How does a small antibody hold on to a surface that is part charge and part grease? The site here, mostly helical, set acidic side chains beside exposed hydrophobic ones, with lysines nearby. A binder had to accommodate them all, and burying a charge without a partner usually costs energy.

The target was a replicative helicase inhibitor G39P N-terminal domain-containing protein from an unclassified Clostridium, possibly just one domain of it: MNKEVFKEQMDILLIAYPNWRIKETDPTTMKVWYESLTENGFNDDNFPKVVKAYMTKECLPPTIASLIDCKKRNGLYEKKKPKLNFVYRDL

The starting binder was a nanobody of 116 residues: QVQLVESGGGLVQPRGSLRLSCAASGFVSAIKGISWYRQAPGKEREMVSTIIFRYNFKNYSDSVKGRFTISRDNAKNTVYLHMNSLKPEDTAVYYCNAHLRDSRPWGQGTQVTVSS

Numbering ran sequentially along each chain, without an antibody scheme. Every structure and outcome here was a model's prediction, untested at the bench.

At the start, the binder's CDR2 loop covered the target's hydrophobic patch of Ile12, Ile15, Ala16 and Met55. The binder's Lys32, Arg54 and Arg101 paired with the target's Asp11, Glu8 and Glu4, respectively. A script chose the changes, making each design from the best so far, which we will call the parent sequence.

## Design 1: positions 52 and 57

We began in CDR2, with isoleucine 52 to methionine and phenylalanine 57 to glutamate. Compared with the parent sequence, the variant was predicted to bind worse. Ile52 had rested against the target's Ile12, Ile15 and Ala16, and Phe57 against its Ala16 and Met55. The variant could not be placed reliably, so there were no new contacts to read. A carboxylate may have suited this oily patch poorly, but we could not separate the changes. Both were dropped.

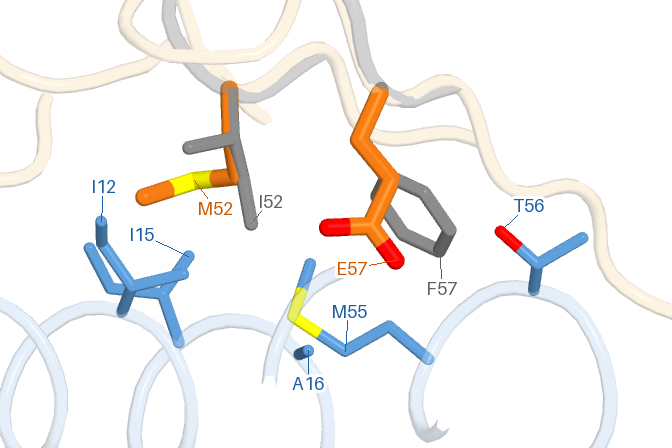
Isoleucine 52 to methionine and phenylalanine 57 to glutamate, overlaid on the parent's pose near target Ile12, Ile15, Ala16 and Met55, with old side chains gray, new ones orange and target residues blue. The close-ups each come from a single predicted structure, whose polar contacts are dashed; the description keeps to bonds found in a majority of the models.

## Design 2: position 103

With serine 103 to arginine, in CDR3, the predicted interaction was essentially undisturbed. Neither side chain made a lasting contact with the target, so the added charge presumably had nothing to act on. Serine stayed.

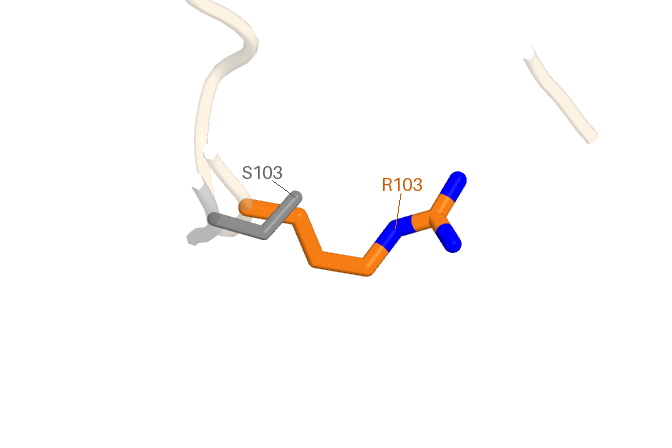
Serine 103 to arginine, with no target residue near enough to draw.

## Design 3: position 101

The model flagged arginine 101 to leucine, also in CDR3, as probably looser than the parent sequence. The arginine had formed a salt bridge with the target's Glu4 while lying against its like-charged Lys7. Leucine gave no trustworthy pose. Perhaps losing the attraction outweighed relieving the repulsion. Arginine stayed.

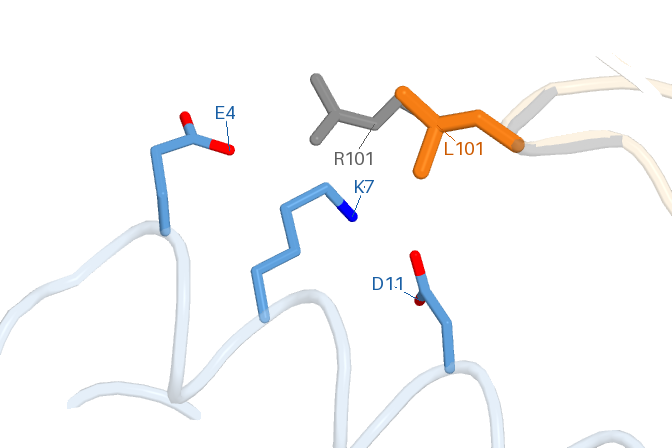
Arginine 101 to leucine, overlaid on the parent's pose beside target Glu4, Lys7 and Asp11.

## Design 4: position 59

For asparagine 59 to lysine, in CDR2, the prediction was a large improvement. Asparagine had only grazed the target's Ala16, whereas lysine hydrogen-bonded to that residue's backbone. Lysine's long, flexible chain plausibly let it reach a carbonyl oxygen that asparagine could not. The binder's Arg101 also gained a salt bridge to the target's Asp11, so the benefit may have been partly indirect. This design became the parent sequence.

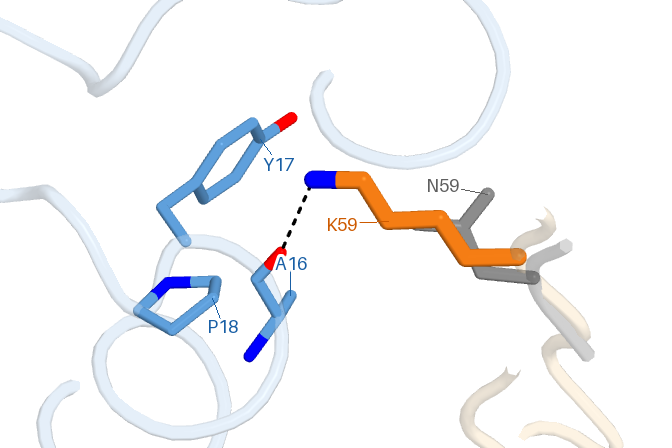
Asparagine 59 to lysine, beside target Ala16, Tyr17 and Pro18.

## Design 5: position 32

Lysine 32 to arginine, in CDR1, came out weaker than the parent sequence in the prediction. In this parent, the lysine bridged the target's Glu8 and Asp11 and leaned on its Ile15. Arginine held only Asp11, and the binder's Arg101 lost its own salt bridge to that aspartate. Charge alone was apparently not enough, and the bulkier head may have fitted this acidic cluster less well. Lysine stayed.

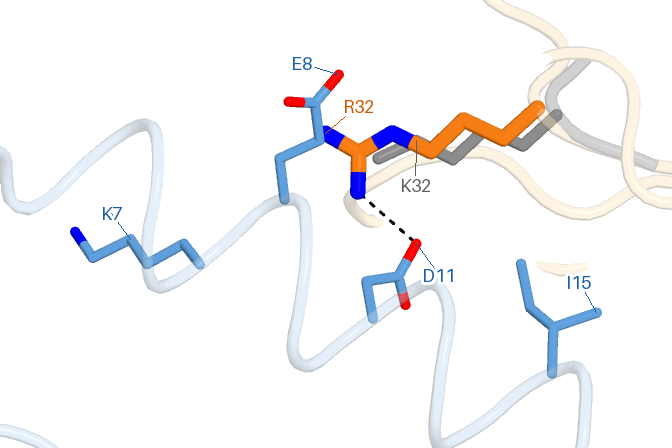
Lysine 32 to arginine, among target Lys7, Glu8, Asp11 and Ile15.

## Design 6: position 32

Next came lysine 32 to leucine, and its computed binding was judged worse. Leucine preserved the hydrophobic contact with the target's Ile15 but could not pair with Glu8 or Asp11. The binder's Arg101 again lost its bridge to Asp11. Together with the arginine result, this suggested that the position needed lysine's shape as well as its charge. The change was dropped.

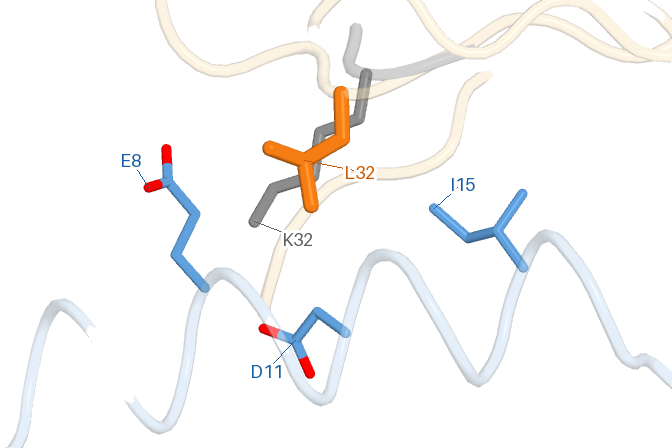
Lysine 32 to leucine, near target Glu8, Asp11 and Ile15.

## Design 7: position 101

Reversing a charge, with arginine 101 to glutamate, undermined the modelled interaction. By now the arginine paired with the target's Glu4, Glu8 and Asp11. Glutamate found the target's Lys7 instead, while the binder's Lys32 slipped off Ile15. That new salt bridge was probably poor compensation for bringing an acid into an acidic neighbourhood. Arginine stayed.

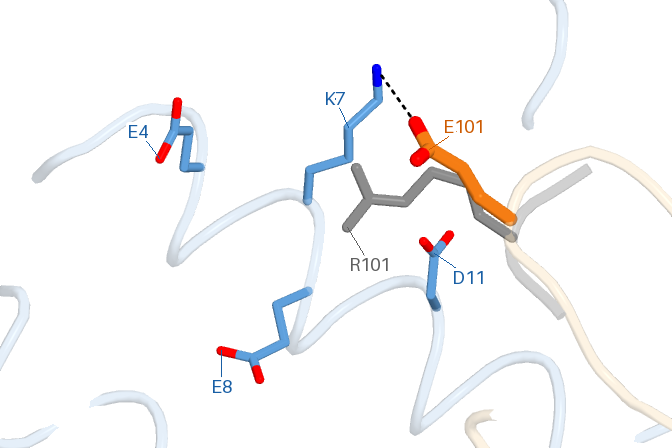
Arginine 101 to glutamate, among target Glu4, Lys7, Glu8 and Asp11.

## Design 8: position 54

Arginine 54 to methionine, in CDR2, was flagged as probably tighter than the parent sequence. The arginine's original salt bridge was absent in this parent, leaving it simply lying against the target's Ile12. Methionine kept that contact and also nestled against the target's Glu8. It likely offered similar packing without the cost of stripping water from an unpaired charge. Met54 was carried forward.

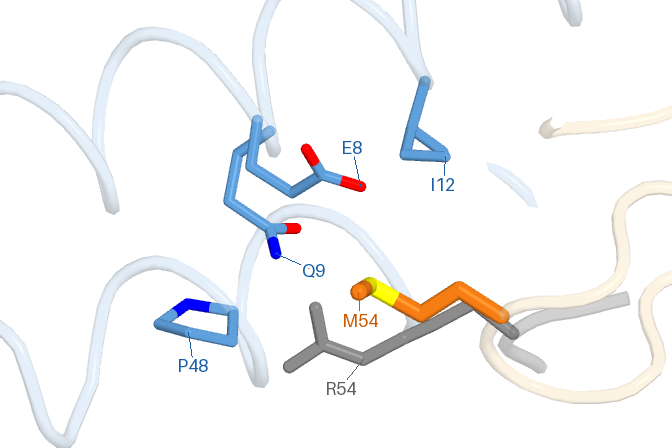
Arginine 54 to methionine, beside target Glu8, Gln9 and Ile12.

## Design 9: position 55

The computed verdict on tyrosine 55 to threonine, in CDR2, was a large setback. Tyrosine had hydrogen-bonded to the target's Gln9 and the backbone of Pro48, while fitting against Ile12 and Lys52. Threonine merely brushed Ile12. It too had a hydroxyl, but seemingly lacked the reach and surface of the ring. Farther off, the binder's Lys32 lost its bridge to Glu8, and Arg101 those to Glu4 and Glu8. Tyrosine stayed.

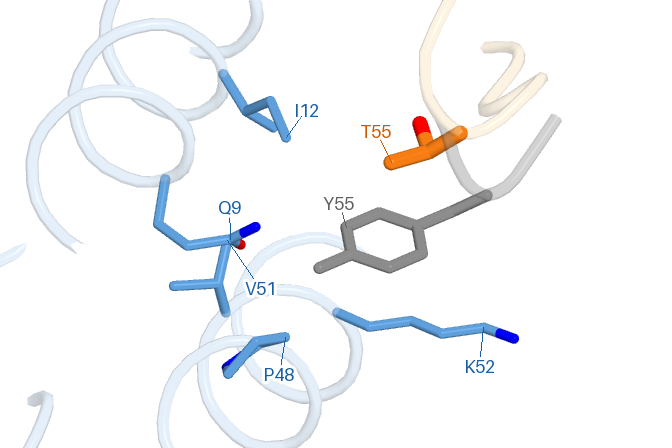
Tyrosine 55 to threonine, near target Gln9, Ile12, Pro48 and Lys52.

## Design 10: position 52

Set against the parent sequence, isoleucine 52 to aspartate was predicted to be about equivalent. Aspartate still touched the target's Ile12 and Ile15, though no longer Ala16. Elsewhere, the binder's framework Met47 reached the target's Pro18, and Arg101 traded its Glu8 salt bridge for close contact with Lys7 and Asp11. Those gains may have offset the cost of putting a charge against hydrophobic residues. The parent sequence stood.

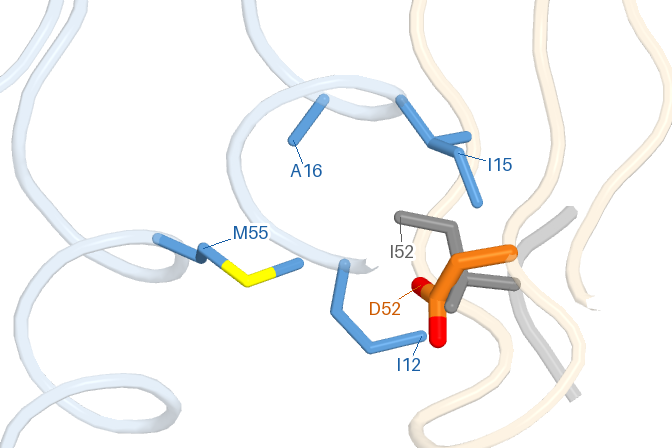
Isoleucine 52 to aspartate, near target Ile12, Ile15, Ala16 and Met55.

## Design 11: position 57

The phenylalanine 57 to valine variant was compared next, and its predicted binding was far worse. Both side chains touched the target's Met55. The binder's Lys59 moved its backbone hydrogen bond from the target's Ala16 to Met55, and Lys32 lost its snug fit against Asp11 while keeping the salt bridge. Valine offered less surface, but these modest shifts did not explain so large a fall. Phenylalanine stayed.

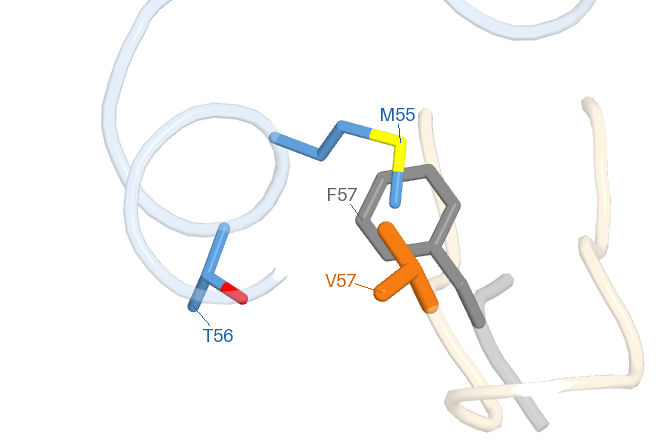
Phenylalanine 57 to valine, beside target Met55 and Thr56.

## Design 12: position 32

Lysine 32 to leucine, now in the parent carrying Met54, undermined the predicted interaction. As before, leucine held the target's Ile15 and gave up Glu8 and Asp11. This time the binder's Arg101 lost its bridge to Glu8. The need for charge here thus seemed to hold in both backgrounds, and lysine stayed.

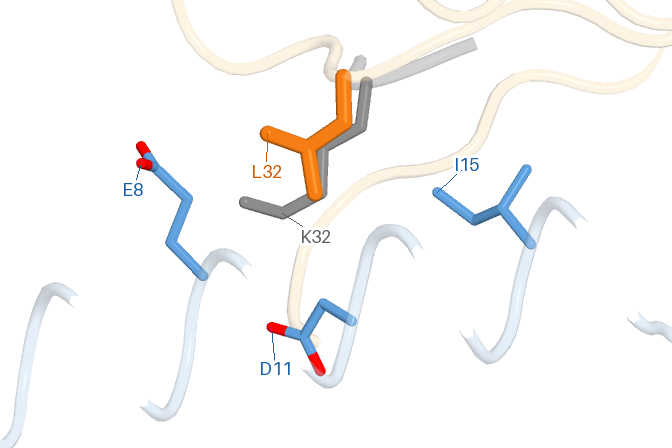
Lysine 32 to leucine, with target Glu8, Asp11 and Ile15.

## Design 13: positions 52 and 57

The model flagged isoleucine 52 to aspartate together with phenylalanine 57 to valine as probably tighter than the parent sequence. Remember that, separately, the first had been neutral and the second far worse.

Asp52 kept the target's Ile12 but exchanged Ile15 and Ala16 for Met55, which Val57 also touched. The binder's Met47 met the target's Pro18, and Lys59 lay along Ala16 and Tyr17, giving up its hydrogen bond to Ala16. The binder's Lys32 and Arg101 both released Glu8. Perhaps shrinking both side chains let the loop settle differently, although the contacts did not establish why that helped. Both changes were carried forward.

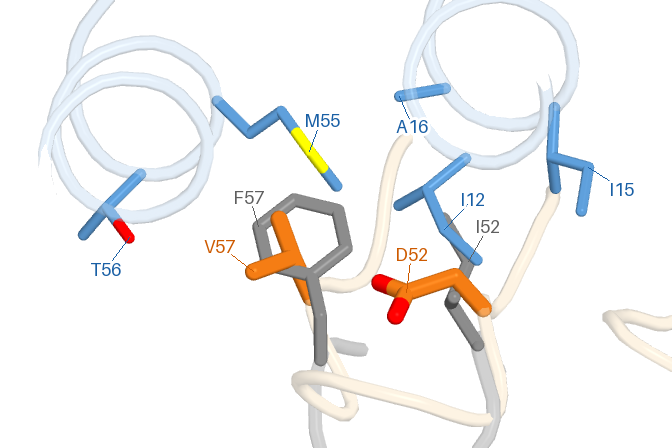
Isoleucine 52 to aspartate and phenylalanine 57 to valine, near target Ile12, Ile15, Ala16 and Met55.

## Design 14: positions 55 and 99

Tyrosine 55 to glutamine, with histidine 99 to tyrosine in CDR3, amounted to a large predicted setback. Glutamine preserved the hydrogen bonds to the target's Gln9 and Pro48 backbone, but lost Lys52 and Met55. Where histidine had touched the target's Ile15, Tyr99 also reached Leu14 and hydrogen-bonded to Asp11. Meanwhile, the binder's Arg101 lost its bridge to Glu4. Losing the ring at 55 would fit the threonine result, but either change could have been responsible. Neither was kept.

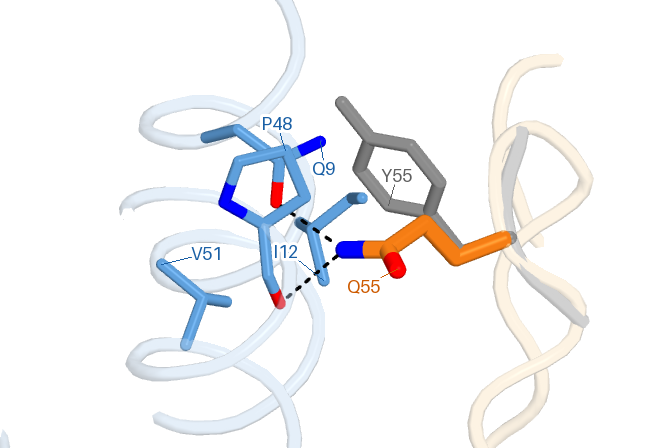
Tyrosine 55 to glutamine, with the old binder overlaid on the new pose near target Gln9, Ile12, Pro48 and Val51.

## Design 15: positions 57 and 99

Valine 57 to isoleucine plus histidine 99 to aspartate came out far weaker than the parent sequence in the model. Val57 had touched the target's Met55, and His99 its Ile15, but the variant found no dependable placement. Asp99 might have been repelled by the target's Asp11, though the added bulk at 57 could also have mattered. Both were dropped.

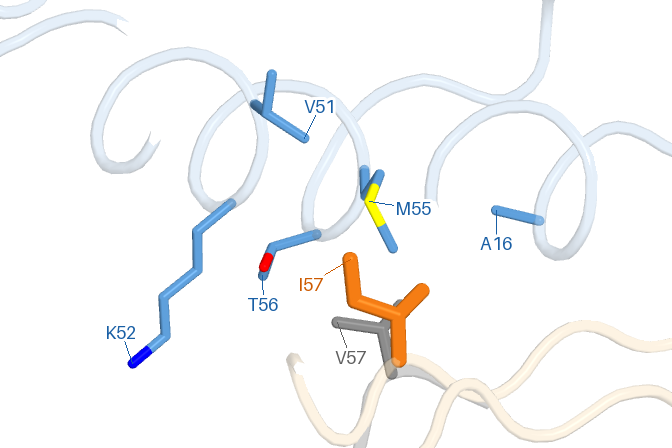
Valine 57 to isoleucine, overlaid on the parent's pose near target Ala16, Lys52, Met55 and Thr56.

## Design 16: position 101

When the arginine 101 to tyrosine variant was assessed, its computed binding was worse. Salt bridges to the target's Glu4 and Asp11 gave way to a contact with its Lys7. The binder's Thr50 newly touched the target's Ala16, apparently without making up the difference. As with leucine and glutamate, the missing positive charge was the likely cause. Arginine stayed.

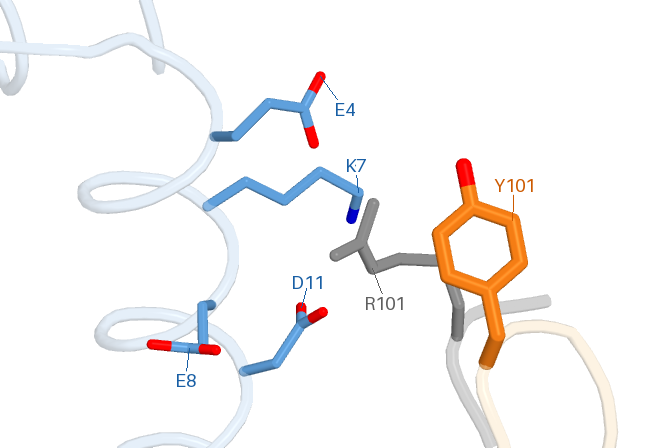
Arginine 101 to tyrosine, among target Glu4, Lys7, Glu8 and Asp11.

## What the predictions favored

The best overall was design 13, which differed from the start by Asp52, Met54, Val57 and Lys59, all in CDR2. It was predicted to bind far better than the starting nanobody, with a confidently modelled interface.

Its sequence was: QVQLVESGGGLVQPRGSLRLSCAASGFVSAIKGISWYRQAPGKEREMVSTIDFMYNVKKYSDSVKGRFTISRDNAKNTVYLHMNSLKPEDTAVYYCNAHLRDSRPWGQGTQVTVSS

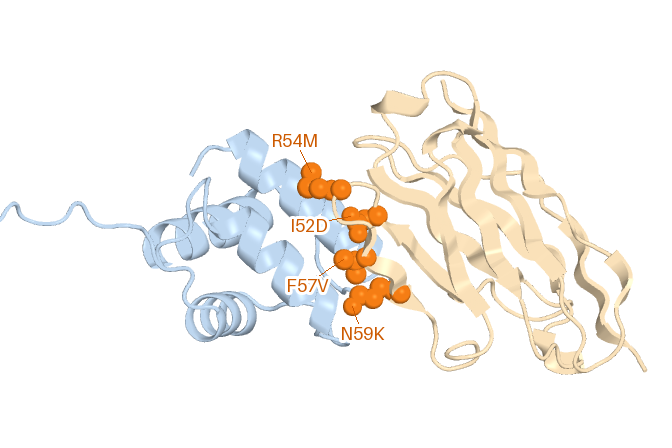
The final complex, with the target pale blue, the binder pale orange and the side chains that differ from the start as orange spheres.

So what did this target want? Facing its Glu4 and Asp11, the predictions favored positive charge on the binder, specifically lysine at 32 and arginine at 101. Over the target's Ile12, they preferred methionine at 54 to an unpaired arginine. At 55 they favored tyrosine, whose ring lay against the target's Ile12, Lys52 and Met55 while the residue hydrogen-bonded to Gln9 and the Pro48 backbone.

The largest predicted gain came from a long hydrogen-bond donor, lysine, at 59. It ended up along the target's Ala16 and Tyr17, bonded to the backbone of Met55 and Glu58. The binder's smaller Asp52 and Val57, both against the target's Met55, were favored only as a pair. His99 remained against the target's Ile15, though it was never changed alone.

The predictions argued against replacing Lys32 even with arginine, removing or reversing the charge at 101, shortening Tyr55, and introducing Val57 without Asp52. Above all, they favored judging neighbouring changes together, because the same side chain could fare very differently in different company.